The target was a DUF305 domain-containing protein from Alphaproteobacteria.

Target sequence: MNHEGHGEHQAEGLSDNPVIRDYQVANNRMHADMAIEFSGDADLDFLRGMIPHHQGAIDMARVVLDHGSDPEVGKLAQAIIEAQEKEIAQMKKWLSDRSQ

Starting nanobody sequence: EVQLLESGGGEVQPGGSLRLSCAASGFTFSNSIMSWYRQAPGKQREWVSTIGRSGYTFYAESVKGRFTISRDNAKNTLYLQMSSLRAEDTAVYYCAADERLDDDGDYSYGDYRKYWGQGTLVTVKP

The two are predicted to dock like this:
């Protein structure tokens, strides 16, 4: 599997295939949201970067639950959603606490 | 206003059956991933089953082979057929929806809206 991405270019080339299109949308959203200016504070930059990264994983897992047919892959996708939604909520709380 | 209204809960003997329903309104049901969750007294809420827009179904290991999730898009209704019920199935059962918002032709970033019902109680007697 090739993990090289060019988020800017993928926004214009959406497929007519609904599975491919849904993965493209998830990937494009993740890259757009991860394009942040780093502050140099490792804790802050981790929180700000990992939230959109986790959201991207959740978006891809939902493509599996919507279109997939393999029960074991679907179980993994569901487990990813459950765990990463909790982590996103925690990271958002920590960011909010820091901006008091 | 979005509503998810669960029904069909009640008391049942071990080995019995129940069918839960979840009537949906206020969102596009056919464009949603639909799920059942449950929460037993003193425990964390846990996932039970999911059905996607394409009709594929997924189950937690604890209910696999005993529960069947289904949907009727014409009636905007989600179902859970429960059979061979056990004491550990006693819980409040919640309907949940994940609605996709990017199917309306807006090419902005996609988003999902999560909706929850208020739950229906299932009690399996010892």
């Amino acid at each position: 599997m090739n993990h090289e991405g060019h988020g800017e270019h993928q926004a214009e080339g959406l497929s007519d295939n609904p599975v491919i299109r849904d993965y493209q949308v998830a990937n494009n959203r993740m890259h757009a949201d991860m394009a942040i200016e780093f502050s140099g504070d490792a804790d802050l930059d981790f929180l700000r970067g990992m939230i959109p990264h986790h959201q991207g994983a959740i978006d891809m897992a939902r493509v599996v639950l919507d279109h997939g047919s393999d029960p074991e892959v679907g179980k993994l996708a569901q487990a990813i959603i459950e765990a990463q939604e909790k982590e996103i909520a925690q990271m958002k709380k920590w960011l909010s606490d820091r901006s008091q | 206003e979005v509503q998810l209204l669960e029904s069909g809960g009640g008391e049942v003997q071990p080995g019995g059956s129940l069918r839960l329903s979840c009537a949906a309104s206020g969102f596009t049901f056919s464009n949603s991933i639909m799920s059942w969750y449950r929460q037993a007294p003193g425990k964390q809420r846990e996932w039970v089953s999911t059905i996607g827009r394409s009709g594929y179904t997924f189950y937690a290991e604890s209910v696999k082979g005993r529960f069947t999730i289904s949907r009727d898009n014409a009636k905007n209704t989600l179902y859970l057929q429960m059979s061979s019920l056990r004491a550990e199935d006693t819980a409040v059962y919640y309907c949940a929806a994940d609605e996709r918002l990017d199917d309306d032709g807006d090419y902005s970033y996609g988003d999902y809206r999560k909706y929850w019902g208020q739950g229906t109680l299932v009690t399996v007697k010892p």

All structures, and all verdicts on whether a mutation strengthened, weakened or maintained binding, were computed rather than measured.

## Design 1: T50S and Y112Q

The nanobody first received T50S in CDR2 and Y112Q in CDR3, a pair the calculation disfavored. Thr50 had rested against the target's Leu65 and hydrogen-bonded to its Gln78, while Tyr112 lay against its Arg62. The variant could not be placed reliably, so a cost from losing the methyl group or the aromatic ring is only an inference.

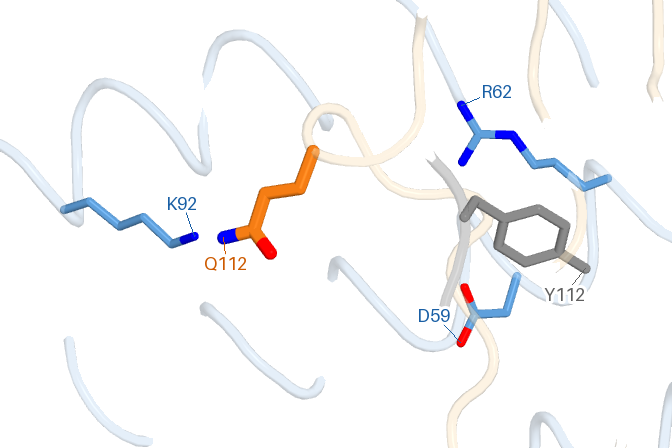
Y112Q near target Asp59, Arg62 and Lys92, with the variant overlaid on the earlier pose, the old side chain gray, the new one orange and target residues blue. Each close-up shows one of several predicted models, with close polar atoms joined by dashes; the discussion ignores those that don't recur across predictions.

## Design 2: R53K and Y112M

With R53K in CDR2 and Y112M, the nanobody was predicted to bind more weakly than the starting design. Arg53 had held target Asp66 through a salt bridge, close packing and a backbone hydrogen bond. Lysine keeps the charge but lacks arginine's flat guanidinium group, and methionine offers target Arg62 no ring. Either could have mattered, but no dependable structure emerged.

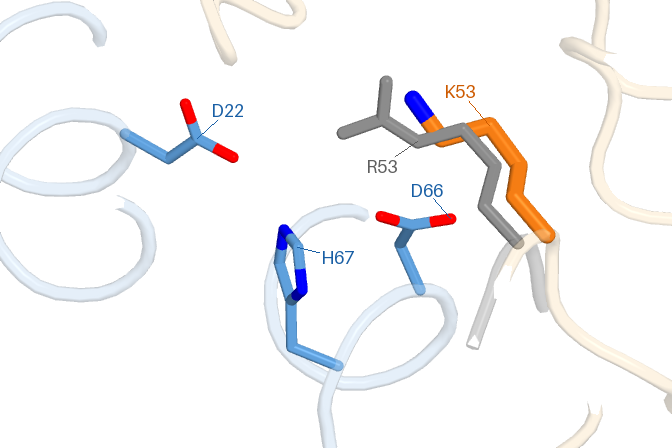
R53K beside target Asp22, Asp66 and His67.

## Design 3: R53Y and Y112R

Combining R53Y with Y112R was inferior by the score, so the starting sequence remained the best design so far. The binding geometry was uncertain. Chemically, tyrosine cannot replace the salt bridge to target Asp66, and arginine at binder position 112 might be repelled by target Arg62.

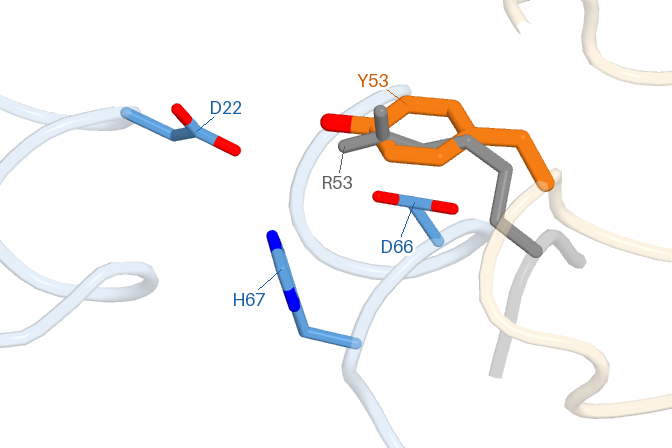
R53Y with target Asp22, Asp66 and His67.

## Design 4: Y109R and G110M

The CDR3 mutations Y109R and G110M were favored by the calculation, and both were carried forward. Gly110 had offered only a backbone hydrogen bond to target Arg29. Met110 kept it and laid its side chain across the target's helical residues Asp22, Val25, Ala26, Asp59 and Val63.

Tyr109 had made no lasting contact, and Arg109 only grazed target Val25. A flexible, nonpolar methionine covering a partly hydrophobic patch is therefore the likelier explanation, although neither mutation was tested alone.

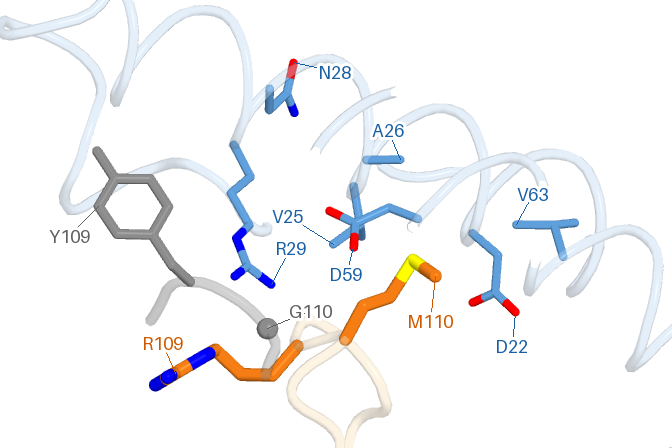
G110M and Y109R among target Asp22, Val25, Ala26, Arg29, Asp59 and Val63.

## Design 5: I33Q and S108D

Adding I33Q in CDR1 and S108D in CDR3 gave a nanobody predicted to bind more tightly, which became the best design so far. Ile33 had leaned on target Arg62 and Asp66, charged residues to which its side chain could not hydrogen-bond. Gln33 bonded to both, including the Arg62 backbone, while fitting against them and target Leu65. The binder's Asp98 also settled against Arg62.

Asp108, like the serine before it, only brushed the target around Ala11, Leu14 and Val25. That suggests, without proving, that glutamine mattered more.

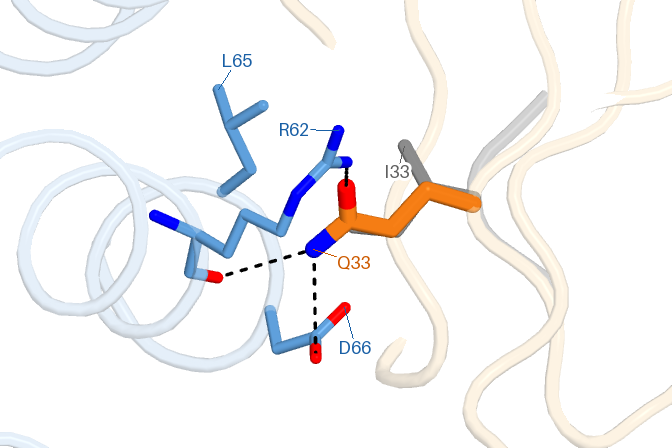
I33Q next to target Arg62, Leu65 and Asp66.

## Design 6: D108E and R109P

D108E and R109P left predicted binding essentially unchanged and were not adopted. Glu108 lost the aspartate's faint contacts, and Pro109 skimmed target Arg29 where arginine had skimmed Val25. Tolerance of even a rigid proline fits a stretch of CDR3 that contributed little directly.

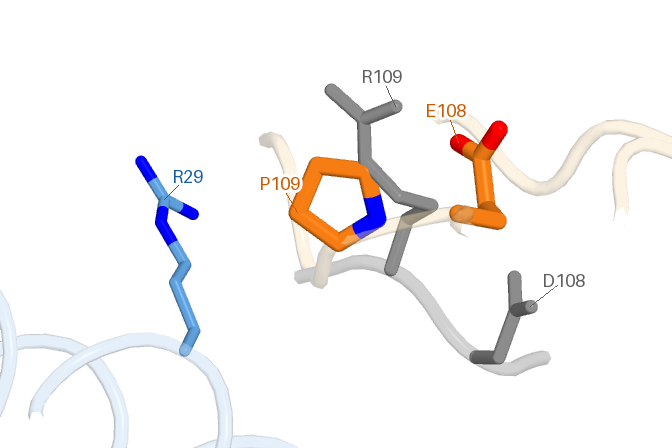
D108E and R109P near target Arg29, with the old binder overlaid on the new pose.

## Design 7: Q33W and R100Y

Q33W, paired with R100Y in CDR3, was strongly disfavored by the calculation. No trustworthy complex was obtained, leaving only the earlier contacts to reason from. Bulky tryptophan probably could not reproduce Gln33's hydrogen bonds to target Arg62 and Asp66, and neutral tyrosine could not keep Arg100's salt bridge to target Asp22.

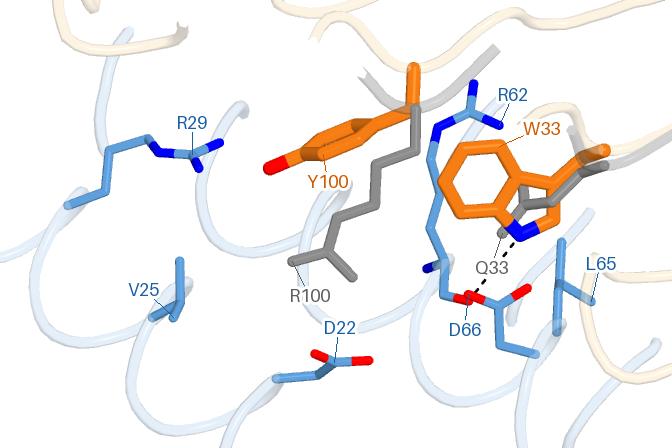
Q33W and R100Y with target Asp22, Val25, Arg29, Arg62, Leu65 and Asp66.

## Design 8: Y56T and M110D

The design carrying Y56T in CDR2 and M110D was inferior by the score. Tyr56 had covered target His67, Gly68 and Ser69, where a helix gives way to a loop; threonine instead hydrogen-bonded to the backbone of target Leu65 and Asp66. Asp110 kept the backbone bond to target Arg29 but lay against Val25 in place of Ala26, Asp59 and Val63. Its charge may have suited that partly acidic patch poorly.

The nanobody also shifted, separating its Tyr37 from target Glu82 and breaking Lys64's salt bridge to target Glu72 and Tyr112's hydrogen bond to target Asp66.

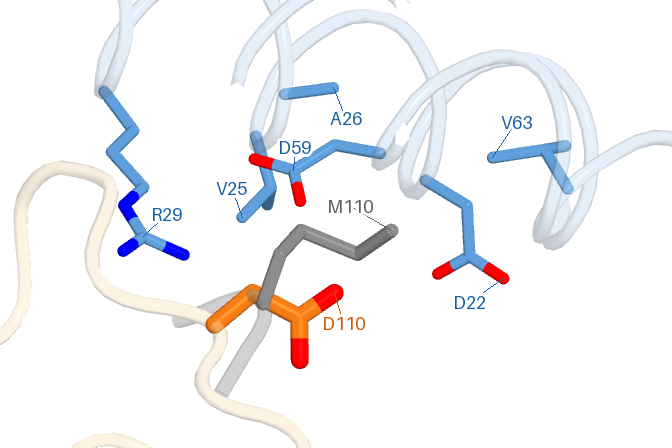
M110D among target Asp22, Val25, Ala26, Arg29, Asp59 and Val63.

## Design 9: R109S and D111S

Introducing R109S and D111S into CDR3 made no appreciable difference to the score, and design 5 stayed the best design so far. Position 109 remained in glancing contact with target Val25. Ser111 gave up aspartate's salt bridge to target Arg29, suggesting that this bridge was worth little, as is common when water competes for the charges.

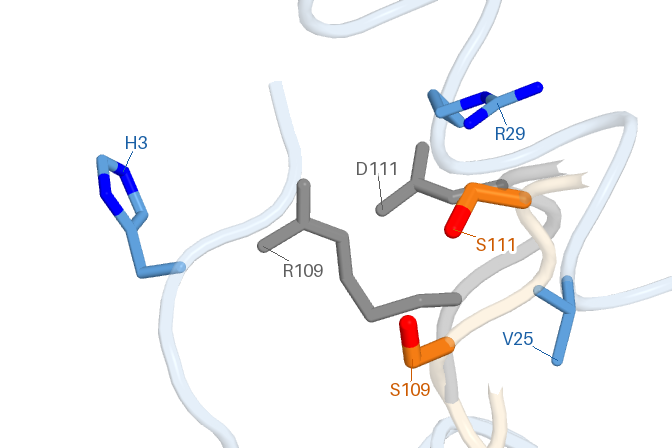
R109S and D111S near target His3, Val25 and Arg29.

## Design 10: F58K and R109Q

F58K in CDR2 and R109Q together weakened predicted binding. Phe58 had sat against target Leu65, Pro71 and Gly74. Lysine gained a hydrogen bond to the backbone of target Gly68 but lost Pro71, and the binder's Tyr112 lost its bond to target Asp66. Since Gln109 grazed target Val25 much as arginine had, the likelier cause was trading a ring for a charge on a nonpolar surface.

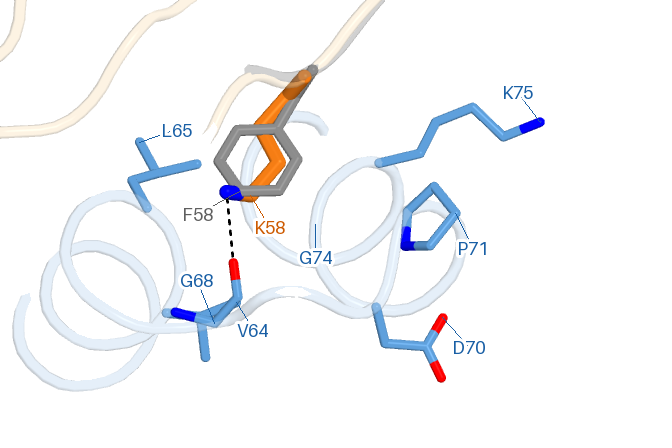
F58K with target residues including Leu65, Gly68, Pro71 and Gly74.

## Design 11: Q33I and K114R

The reversion Q33I, joined by K114R in CDR3, was far inferior by the score. Isoleucine still touched target Arg62, Leu65 and Asp66, but glutamine's hydrogen bonds vanished, as did the packing of binder Asp98 against Arg62. Lys114 had had no consistent partner, whereas Arg114 brought its positive charge close to that same target arginine. Lost bonds and repulsion may both have contributed.

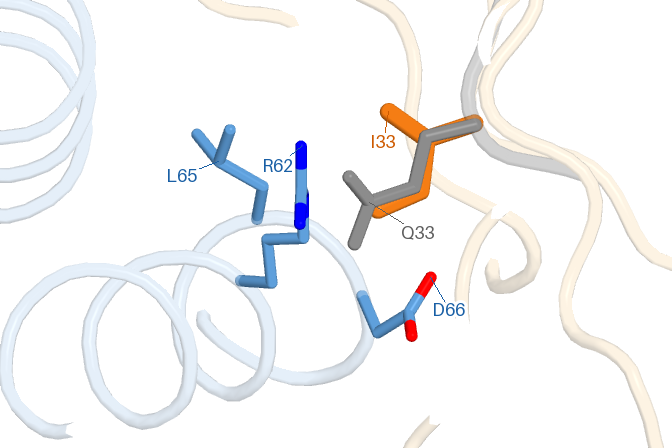
Q33I beside target Arg62, Leu65 and Asp66.

## Design 12: Q33R and R100D

A nanobody with Q33R and R100D was predicted to bind more weakly. Arg33 exchanged glutamine's hydrogen bonds for a salt bridge to target Asp66, but sat near the like charge of target Arg62. Asp100 lost arginine's bridge to target Asp22 and found no stable replacement.

The binder moved, gaining a bridge from Lys114 to target Glu85 while its Asp111 and Tyr112 lost their bonds to target Arg29 and Asp66, respectively. The new ion pairs apparently did not cover the losses.

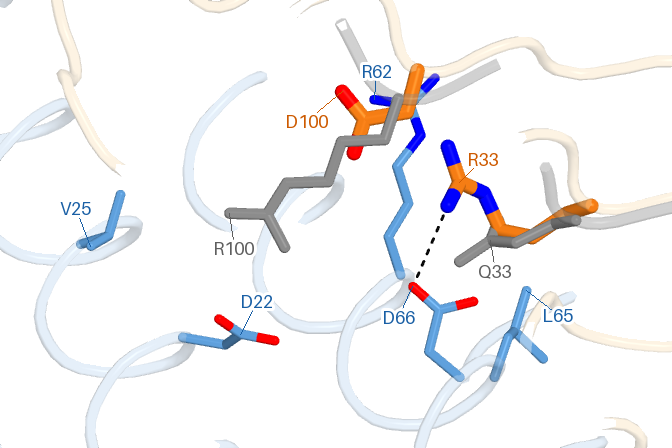
Q33R and R100D with target Asp22, Val25, Arg62, Leu65 and Asp66.

## Design 13: G52W and R100N

Next came G52W in CDR2 and R100N, which the calculation heavily disfavored. Gly52 had lain just within reach of target Leu65 and Asp66, possibly leaving no room for tryptophan, and asparagine lacks the charge that paired with target Asp22. Both explanations are tentative because the variant's position on the target was unresolved.

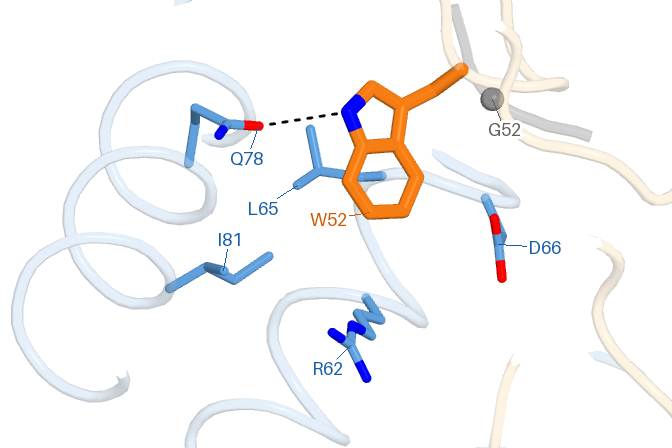
G52W near target Arg62, Leu65, Asp66, Gln78 and Ile81.

## Design 14: D108S and M110G

Restoring starting residues with D108S and M110G proved inferior by the score. Glycine gave up methionine's contacts with target Ala26, Asp59 and Val63 and its backbone bond to Arg29, merely brushing Val25 and Arg29. Position 108 went from faint contacts to none that persisted, so the missing methionine seems the larger loss.

Elsewhere, binder Thr50 lost its hydrogen bond to target Gln78. A new backbone bond from Ser54 to target Asp66 and packing of Asp111 against target Arg29 evidently did not compensate.

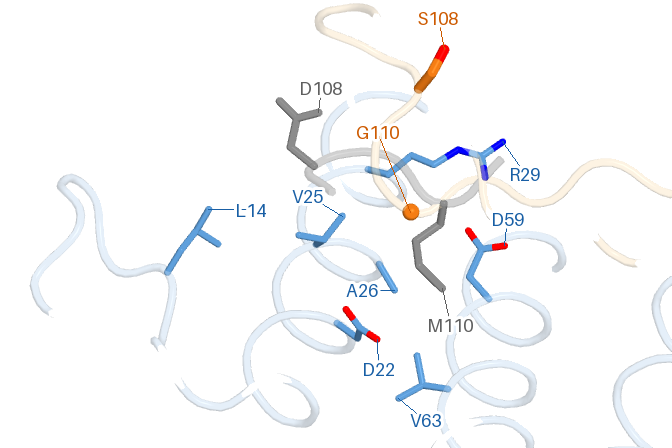
M110G and D108S with target residues including Leu14, Val25, Ala26, Arg29, Asp59 and Val63.

## Design 15: Y107F and D111N

The CDR3 pair Y107F and D111N scored about level with design 5 and was not kept. Tyr107 had only just reached target Arg21, and phenylalanine made no sustained contact. Asn111 reduced the salt bridge with target Arg29 to a light touch, further evidence that this bridge was dispensable.

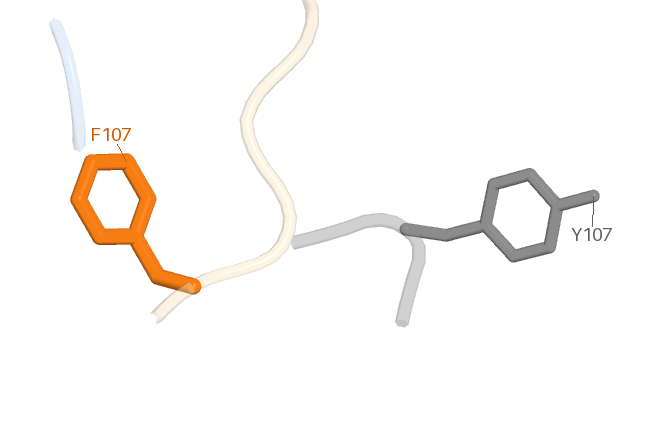
Y107F, with the old binder overlaid on the new pose and no target residue near enough to draw.

## Design 16: S54R and D98T

S54R in CDR2 and D98T in CDR3 were together superior by the score, producing a new best design so far. Ser54 had hydrogen-bonded to the backbone of target Asp66. The longer arginine stretched along Asp66 and His67 and hydrogen-bonded to the histidine. Thr98 stayed against target Arg62, with a hydrogen bond replacing aspartate's salt bridge.

The binder's Lys114 also gained a bridge to target Glu85, while Tyr112 lost its bond to target Asp66. Broader coverage of the helix end may explain the gain, but the mutations' effects could not be separated.

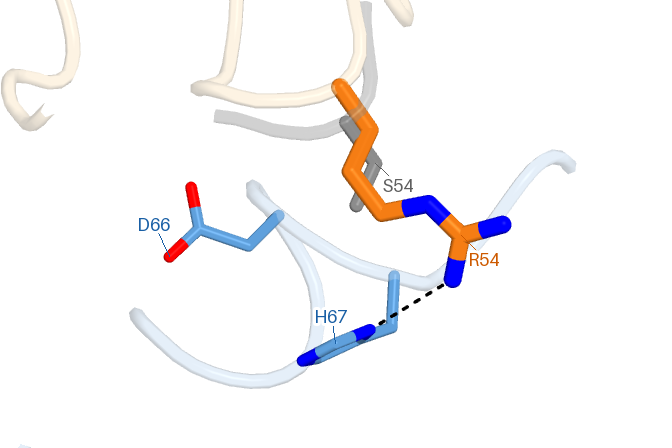
S54R alongside target Asp66 and His67.

## Design 17: R53H and F58Q

Applied to design 16, R53H and F58Q gave a nanobody predicted to bind much more weakly. It had no reliable modelled arrangement. Histidine, shorter and mostly neutral, would be unlikely to preserve Arg53's salt bridge to target Asp66, and polar glutamine seems a poor substitute for Phe58 against target Leu65, Pro71 and Gly74.

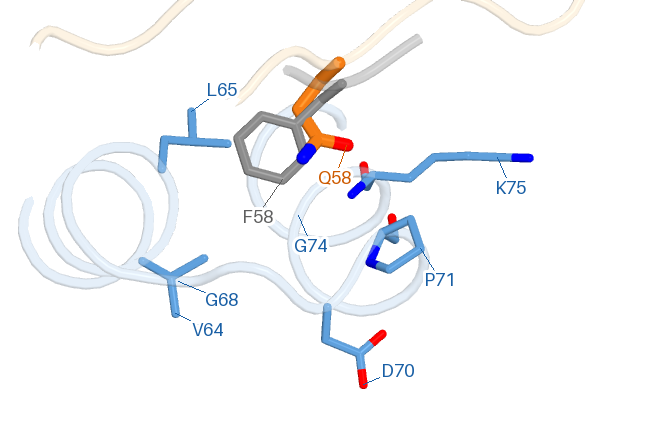
F58Q with target residues including Leu65, Pro71, Gly74 and Lys75.

## Design 18: Q33T and M110K

Q33T with M110K was sharply disfavored by the calculation. Threonine, perhaps too short, lost glutamine's hydrogen bonds and scarcely reached target Asp66. Lys110 only skimmed target Val25 and Arg29, where methionine had covered Asp22, Val25, Ala26 and Asp59 and bonded to Arg29 through its backbone.

The binder's Trp47 also parted from target Glu82, and Thr98 lost its hydrogen bond to target Arg62. Binder Lys114 no longer sat near that arginine's like charge, but any relief was apparently outweighed.

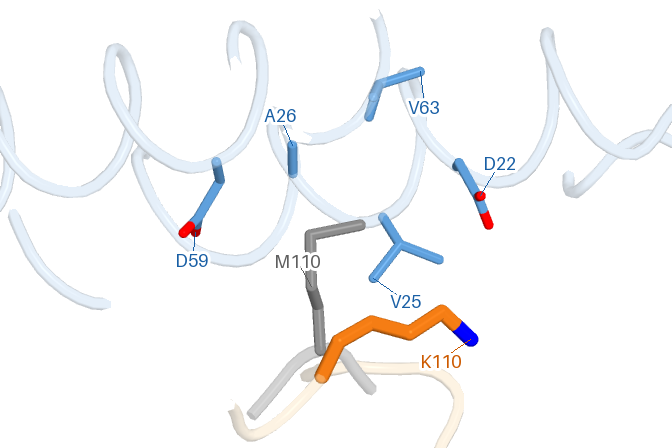
M110K among target Asp22, Val25, Ala26, Asp59 and Val63.

## What this target wants from a binder

Design 16 was the best overall, carrying I33Q, S54R, D98T, S108D, Y109R and G110M. It was far superior to the start by the score, and its interface was predicted with confidence.

Final sequence: EVQLLESGGGEVQPGGSLRLSCAASGFTFSNSQMSWYRQAPGKQREWVSTIGRRGYTFYAESVKGRFTISRDNAKNTLYLQMSSLRAEDTAVYYCAATERLDDDGDYDRMDYRKYWGQGTLVTVKP

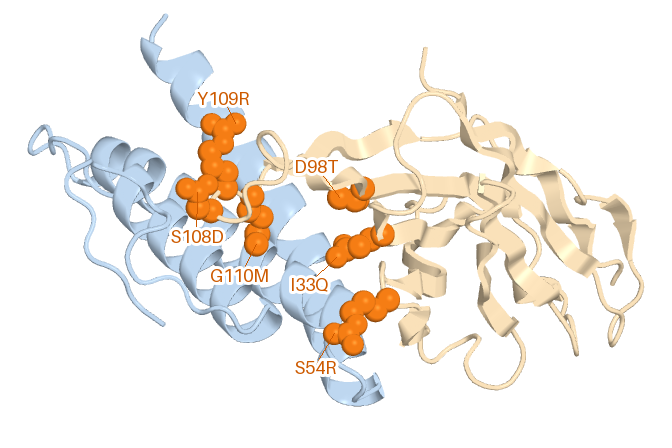
The final complex, with the target pale blue, the binder pale orange and side chains that differ from the start as orange spheres.

The predictions favor a polar grip on the target helix bearing Arg62, Asp66 and His67: glutamine at binder position 33, arginines at 53 and 54, threonine at 98 and tyrosine at 112. They also favor nonpolar cover nearby, with Met110 over target Val25 and Ala26, Phe58 over target Leu65 and Pro71, and Tyr56 along target His67 to Ser69. Because mutations came in pairs, these individual preferences remain inferences.

The favored design retained Arg100's salt bridge to target Asp22 and Thr50's hydrogen bond to target Gln78. Its framework, never varied, set Tyr37 and Trp47 against target Glu82, and paired Glu61 and Lys64 with target Lys75 and Glu72, respectively. Binder positions 107 and 108 tolerated conservative changes, and 109 and 111 broader ones.

The calculations argue against bulk at position 52, glycine or a charged residue at 110, losing the rings at 56, 58 or 112, and replacing Gln33, Arg53 or Arg100. Extra arginines near target Arg62 were also disfavored, even when one formed a salt bridge with neighboring Asp66.